# Designing a minibinder for a Spongiactinospora anti-sigma factor antagonist

The target is an anti-sigma factor antagonist from Spongiactinospora, possibly one domain of it: MDDDTLTIATATRHGVLVVRPAGRLVWNTAGIWHSWLETLPQDRLDGPVLIDLAELAFLDATGVSCLINAHRHLRRPGAAVAFARPGARVTRWLQVTGLLALLPVFDTTEAALRSLLRPMVTP

The starting design is a 71-residue minibinder: SEERRYRLAIARALAAQYAGRGDPTFEEVKRNVRNVFKDVKDEKEIERLARYVYKEAQKRLKKLRKERRNQ

Backbone model:
């Protein structure tokens, strides 16, 4: 299975780090995800993170673990993590695992960004 | 606890994965549980997670086979 690939694109929108995995997040591509997460400088983790799932074609149980670890690793007081735009297959995974009740998942990037940028907490 | 809920979510993902692939052995399940739950060092806990995944996978396979017969 030489066709299992994962690429990770990043951008910044309104102070939110937007992370877009593309392809397959599975047992034999999880190392790419872990390496990317380990190479993020702490300076880039001072704000909220949006993980955009729109180009994620497939996810196995290792991939589920990768998403959970990203949520745990990147989340900080005052700097939330959200997920957006899971396709039908990924949404099904999130439903059967119970993760929709545990992770903040949104249908659109706009809804996710609105949630991440909401000034509900005052210093 | 939040950690327990995350572990159960991952275990459910493993069980669902087997439902589309066939009938795994317990040893195959335990090996995969170790690979997915690398942060769990307690072998008794690995065994408990593996038993949970194995039973859940069997339940899902039986349900899927029943649904196919009724359609």
């Amino acid at each position: 299975m030489d066709d299992d690939t994962l690429t990770i694109a990043t951008a910044t929108r309104h102070g939110v780090l937007v992370v877009r995995p593309a392809g397959r997040l599975v047992w034999n591509t999880a190392g790419i995800w872990h390496s990317w997460l380990e190479t993020l400088p702490q300076d880039r983790l001072d704000g909220p993170v949006l993980i955009d799932l729109a180009e994620l074609a497939f996810l196995d149980a290792t991939g589920v673990s990768c998403l959970i670890n990203a949520h745990r690793h990147l989340r900080r007081p005052g700097a939330a993590v959200a997920f957006a735009r899971p396709g039908a297959r990924v949404t099904r995974w999130l439903q059967v695992t119970g993760l929709l009740a545990l992770l903040p998942v949104f249908d659109t990037t706009e809804a996710a960004l609105r949630s991440l940028l909401r000034p509900m907490v005052t210093p | 606890s939040e950690e327990r809920r995350y572990r159960l979510a991952i275990a459910r993902a493993l069980a669902a994965q087997y439902a589309g692939r066939g009938d795994p052995t317990f040893e195959e399940v335990k090996r995969n549980v170790r690979n997915v739950f690398k942060d769990v060092k307690d072998e008794k806990e690995i065994e408990r997670l593996a038993r949970y995944v194995y039973k859940e996978a069997q339940k899902r396979l039986k349900k899927l086979r029943k649904e196919r017969r009724n359609q």

The target site is mostly helical. It offers nonpolar side chains at A61, V64, I68, W93, V96, L99 and L102, with polar S65 and T97 among them, and positive charges at R72 and R75. The binder lays its first helix along this surface. Every structure and binding outcome here is a computer prediction, not a measurement. Each round edits the working design, the best so far, and edits always name binder residues.

1. Applied to the starting design, E3M/I10S is predicted to disfavor binding. Binder E3 forms a salt bridge with target R72, and binder I10 rests against target S65 and I68. Methionine gives up the charge and serine most of the nonpolar bulk, so either could be costly. The variant has no reliable placement on the target, so its new contacts are unknown.

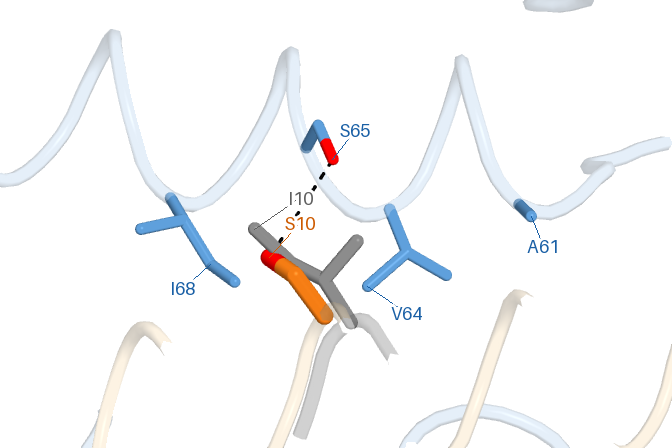
I10S near target V64, S65 and I68, with the old side chain gray, the new one orange and target residues blue. Each close-up shows one of several predicted models, with close polar atoms joined by dashes; the text goes by what most predictions agree on, which may be fewer bonds.

2. Under I10S/D39W, predicted binding is worse. Binder I10 again shrinks, while loop residue D39, which only grazes target R72, trades its negative charge for a large ring. No dependable complex emerges. The repeated serine casts suspicion on a small polar residue beside target I68, but neither round isolates it.

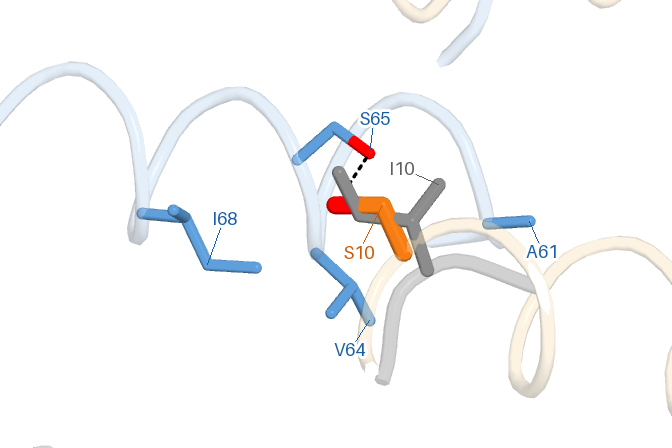
I10S beside target A61, V64, S65 and I68.

3. Computed binding strength for R12E/V36E seems level with the working design. Binder R12 hydrogen-bonds to the backbone of target T97; glutamate keeps the side-chain packing but loses that bond. On the second helix, binder V36 merely brushes the target, whereas E36 hydrogen-bonds to target T62 and S65, whose hydroxyls suit a carboxylate. Gain and loss may cancel, or both may matter little. Neither edit is kept.

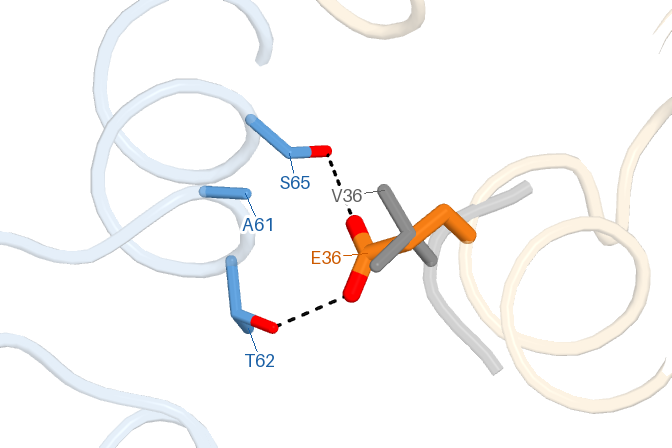
V36E with target A61, T62 and S65.

4. R12S/Q17N pushes predicted binding sharply downward. Binder R12 reaches the backbone of target T97, and binder Q17 lies against target D60 and A61, hydrogen-bonding to the A61 backbone. Both replacements are shorter, and the docking becomes uncertain. Since round 3 tolerates losing the R12 hydrogen bond, lost packing or lost reach at position 17 is a likelier explanation.

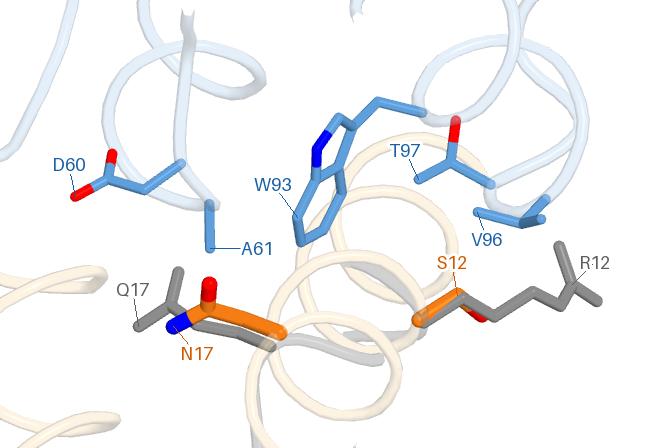
R12S and Q17N among target D60, A61, W93 and T97.

5. Y6H/I10L is modelled as a much worse binder than the working design. Binder Y6 covers target I68, R72 and L102 and hydrogen-bonds to target H71. Histidine is a smaller, more polar ring, while leucine at position 10 keeps the size of isoleucine but moves its branch. With no trustworthy pose, the two effects cannot be separated here.

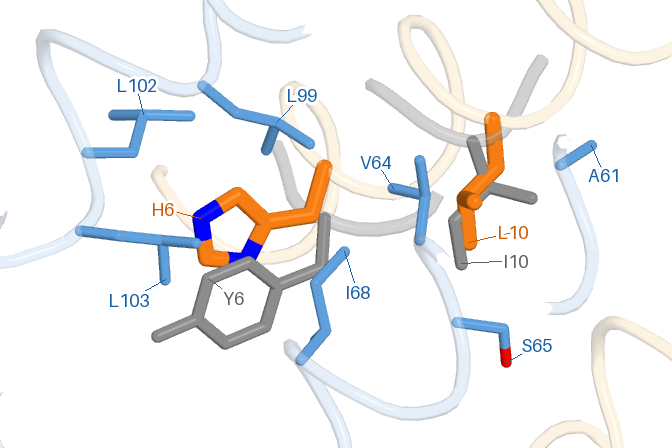
Y6H and I10L facing target V64, S65, I68 and L102.

6. Applied to the working design, I10W/Q17V strongly disfavors binding in the prediction. Tryptophan may be too large for the space binder I10 occupies by target S65 and I68, and valine cannot make the side-chain hydrogen bond from binder Q17 to target A61. No convincing arrangement is found. This is the second large loss involving Q17, again in company with another edit.

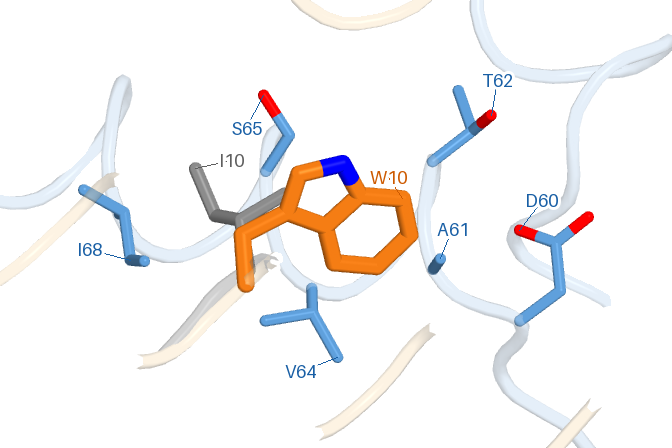
I10W laid onto the earlier design's pose, near target A61, V64, S65 and I68.

7. Under Y6K/L14K, binding is expected to be worse. Binder Y6 meets target I68 and L102, and binder L14 meets target A61. Lysines would bring charge to both nonpolar spots, and K6 would also sit near the like charge of target R72. The model cannot place this variant with confidence, so these remain inferences.

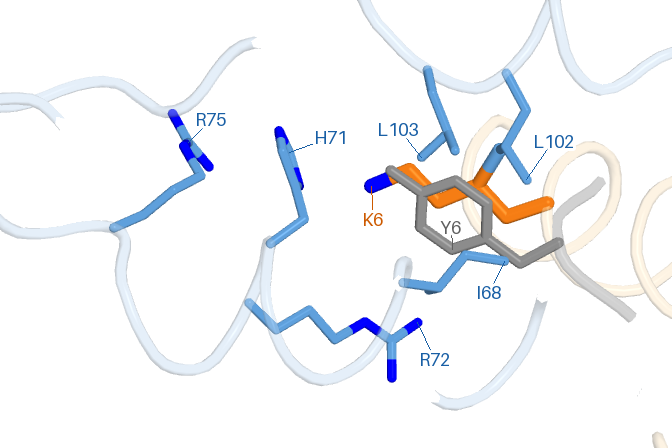
Y6K near target I68, H71, R72 and L102.

8. Predicted binding strength for R5Q/A9R is far below that of the working design. Binder R5 leans on target L102, and the methyl group of binder A9 sits against target T97 and L99. Glutamine shortens the first side chain, while arginine puts a long, charged one where there is probably little room. No binding mode stands out.

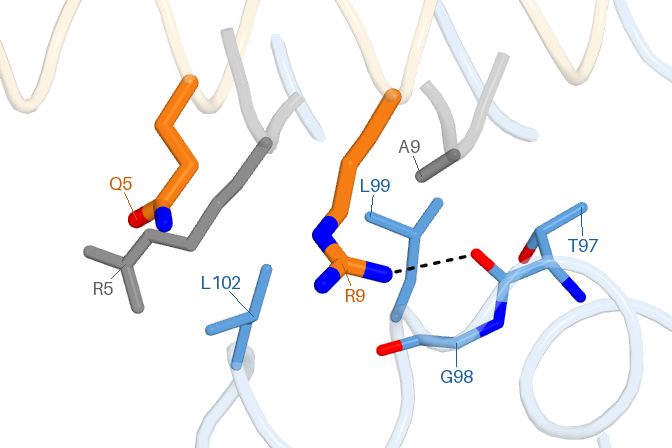
R5Q and A9R with target T97, G98, L99 and L102.

9. E2V/Y6M pushes computed binding downward. Valine cannot keep the salt bridge between binder E2 and target R75. Methionine at position 6 stays nonpolar but lacks the ring and the hydroxyl that lets Y6 bond to target H71. The pose is unresolved, and either edit could be responsible.

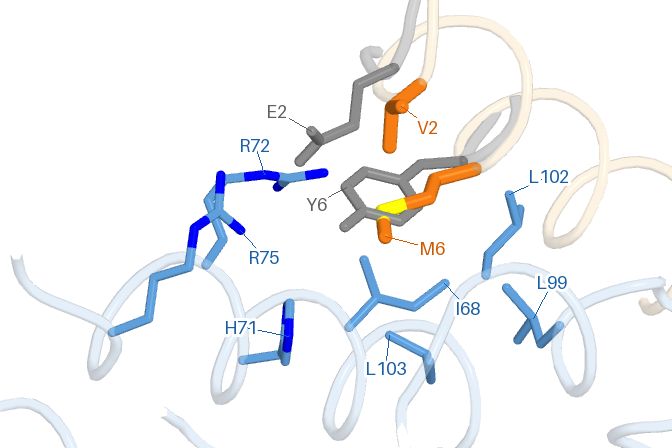
E2V and Y6M beside target I68, H71, R72 and R75.

10. I10L/R60M is predicted to bind about as well as the working design. Binder L10 keeps the contacts with target S65 and I68 and adds target V64. On the third helix, binder R60 only skims target V96, and M60 makes no lasting contact. Binder R12 also loses its hydrogen bond to target T97. Leucine thus appears acceptable at position 10, which points toward Y6H in round 5. The working design is unchanged.

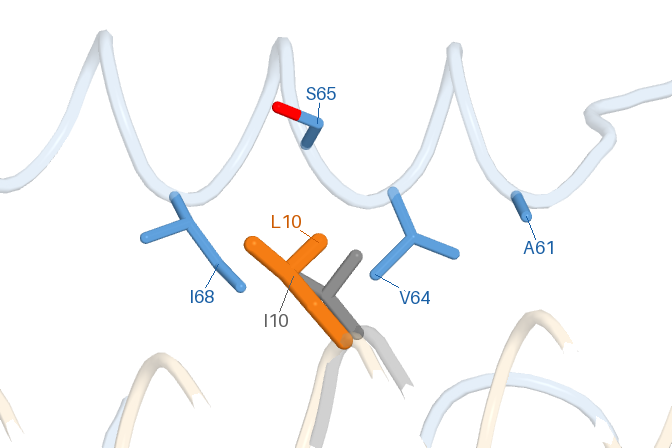
I10L against target A61, V64, S65 and I68.

11. Applied to the working design, E3Y/A9I disfavors modelled binding. Tyrosine removes the charge pairing binder E3 with target R72, and isoleucine adds branched bulk where binder A9 meets target T97 and L99. The complex is not reliably predicted. If position 9 is at fault, size is the likely problem, since isoleucine is nonpolar.

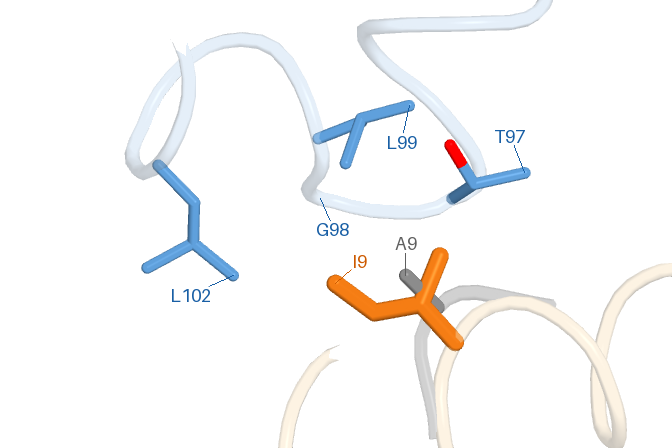
A9I next to target T97, G98, L99 and L102.

12. Under A9E/I10L, predicted binding is much worse. No credible pose results, but I10L is tolerated in round 10, so A9E is the main suspect. It would press a carboxylate toward target T97 and L99 in place of a methyl group. Positive, nonpolar and negative replacements for binder A9 all appear in weaker variants, consistent with a tight space.

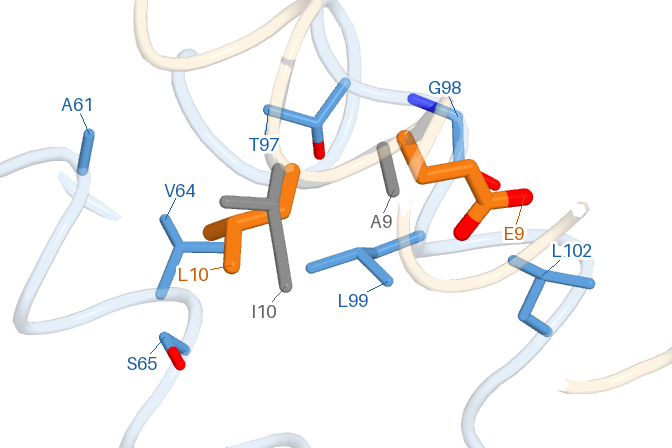
A9E and I10L laid onto the earlier design's pose, by target V64, S65, T97 and L99.

13. Binding strength for Y6I/R12L is computed to be far lower than for the working design. The pair removes the groups through which binder Y6 bonds to target H71 and binder R12 bonds to the T97 backbone. Both replacements are nonpolar and could in principle still pack, but without a settled pose the cause stays open.

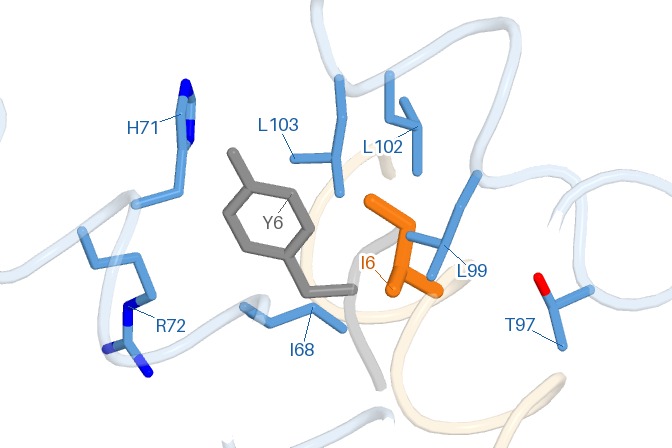
Y6I laid onto the earlier design's pose, near target I68, H71, R72 and L102.

14. A13V/D39E pushes expected binding downward. Binder A13 nestles among target A61, V64 and W93, where valine adds bulk and is also less comfortable in a helix. D39E keeps its charge and has little contact to lose near target R72. The placement is uncertain, but crowding at position 13 is the more natural reading.

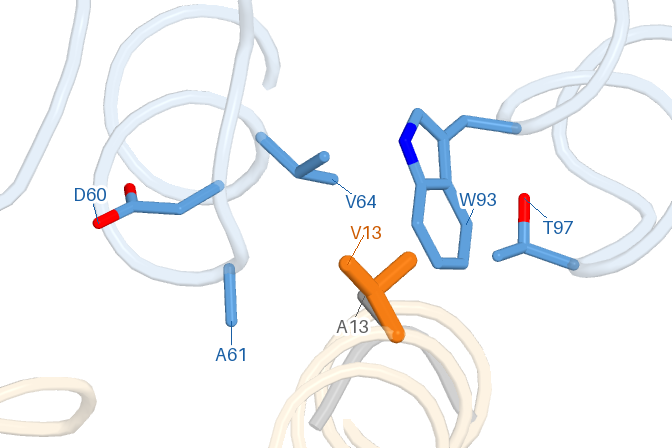
A13V among target A61, V64, W93 and T97.

15. A16E/N32H is predicted to be a better binder than the working design. Binder A16 touches target W93; E16 retains that contact and extends to target V96, probably using the nonpolar stem of its side chain. Binder position 32 has no consistent target contact as either residue. The contacts suggest E16 as the contributor, though it is not tested alone. Both edits enter the working design.

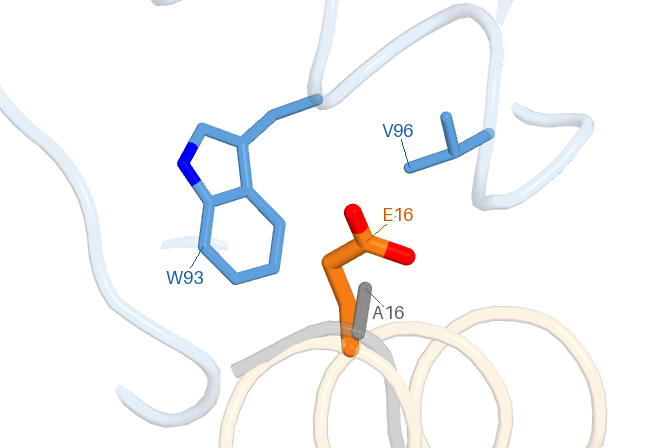
A16E with target W93 and V96.

16. Applied to this new working design, Y6I/R7L strongly favors predicted binding. Binder I6 still meets target I68 and R72 but gives up L102 and the H71 hydrogen bond, and binder position 7 makes no regular contact before or after. The binder shifts on the target. Its E3 loses the salt bridge to target R72, and its I10 leaves target S65 and I68. The second helix moves in: binder V36 now rests on those residues, and the backbone of binder N35 hydrogen-bonds to target N69. The gain plausibly comes from this new seating. Y6I also appears in the large loss of round 13, so its effect seems to depend on the accompanying residues. Both edits are carried forward.

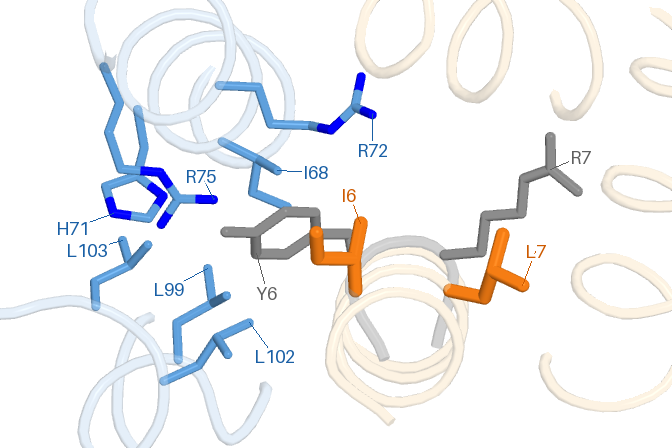
Y6I and R7L near target I68, H71, R72 and L102.

17. Under R12L/A57V, predicted binding is essentially unaffected. Binder R12 by now only rests against target T97, and leucine does the same. Binder position 57, on the third helix, stays out of steady contact. The backbone of binder V36 gains a hydrogen bond to target N69 without evident benefit, and the edits are set aside.

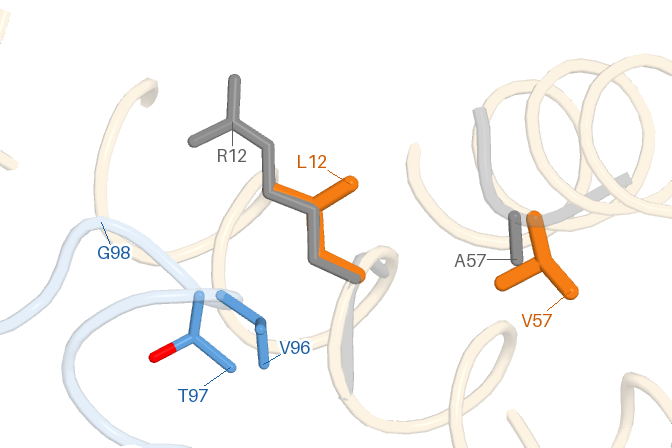
R12L and A57V, shown with target V96, T97 and G98.

18. Modelled binding strength for R12K/L14V seems level with the working design. Binder K12 preserves the contact with target T97, while the shorter V14 all but withdraws from target A61. The bond from the binder V36 backbone to target N69 appears here too. Both positions seem forgiving in this pose, and neither edit is kept.

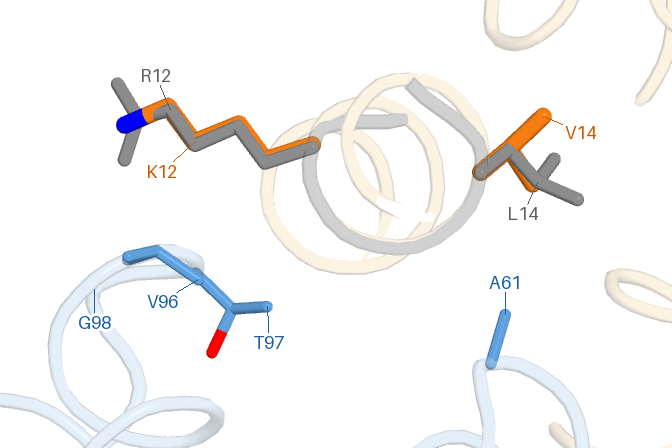
R12K and L14V with target A61, V96 and T97.

The best design overall comes from round 16 and carries Y6I/R7L/A16E/N32H. It is predicted to bind far better than the start, with a confidently modelled interface.

Final sequence: SEERRILLAIARALAEQYAGRGDPTFEEVKRHVRNVFKDVKDEKEIERLARYVYKEAQKRLKKLRKERRNQ

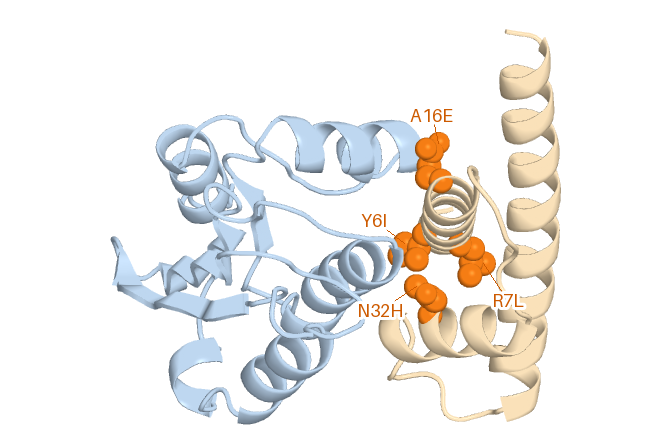
The whole final complex, with the target pale blue, the binder pale orange and side chains that differ from the start as orange spheres.

What does this target want? The predictions favor a first helix with small residues at its closest approach: binder A9 against target T97 and L99, and A13 against target A61, V64 and W93. Around them, they favor nonpolar I6 on target I68 and R72, a longer side chain such as E16 across target W93 and V96, and Q17 reaching the A61 backbone. Binder R5 lies on target L102 and bonds to the A101 backbone. In the final model, acidic binder E2 and D39 pair with target R75 and R72.

The favored pose also engages the second helix and following loop. Binder V36 covers target S65 and I68, F37 lies against target R72, H32 touches target A61, and N35 hydrogen-bonds to target H34 and N69. Binder position 12 accepts several long side chains, and position 14 tolerates valine.

The predictions argue against enlarging binder positions 9 or 13, shortening Q17, placing histidine or lysine at position 6, and, in the starting pose, putting serine or tryptophan at position 10. Because every edit is tested in a pair, and the pose can move, these preferences remain inferences.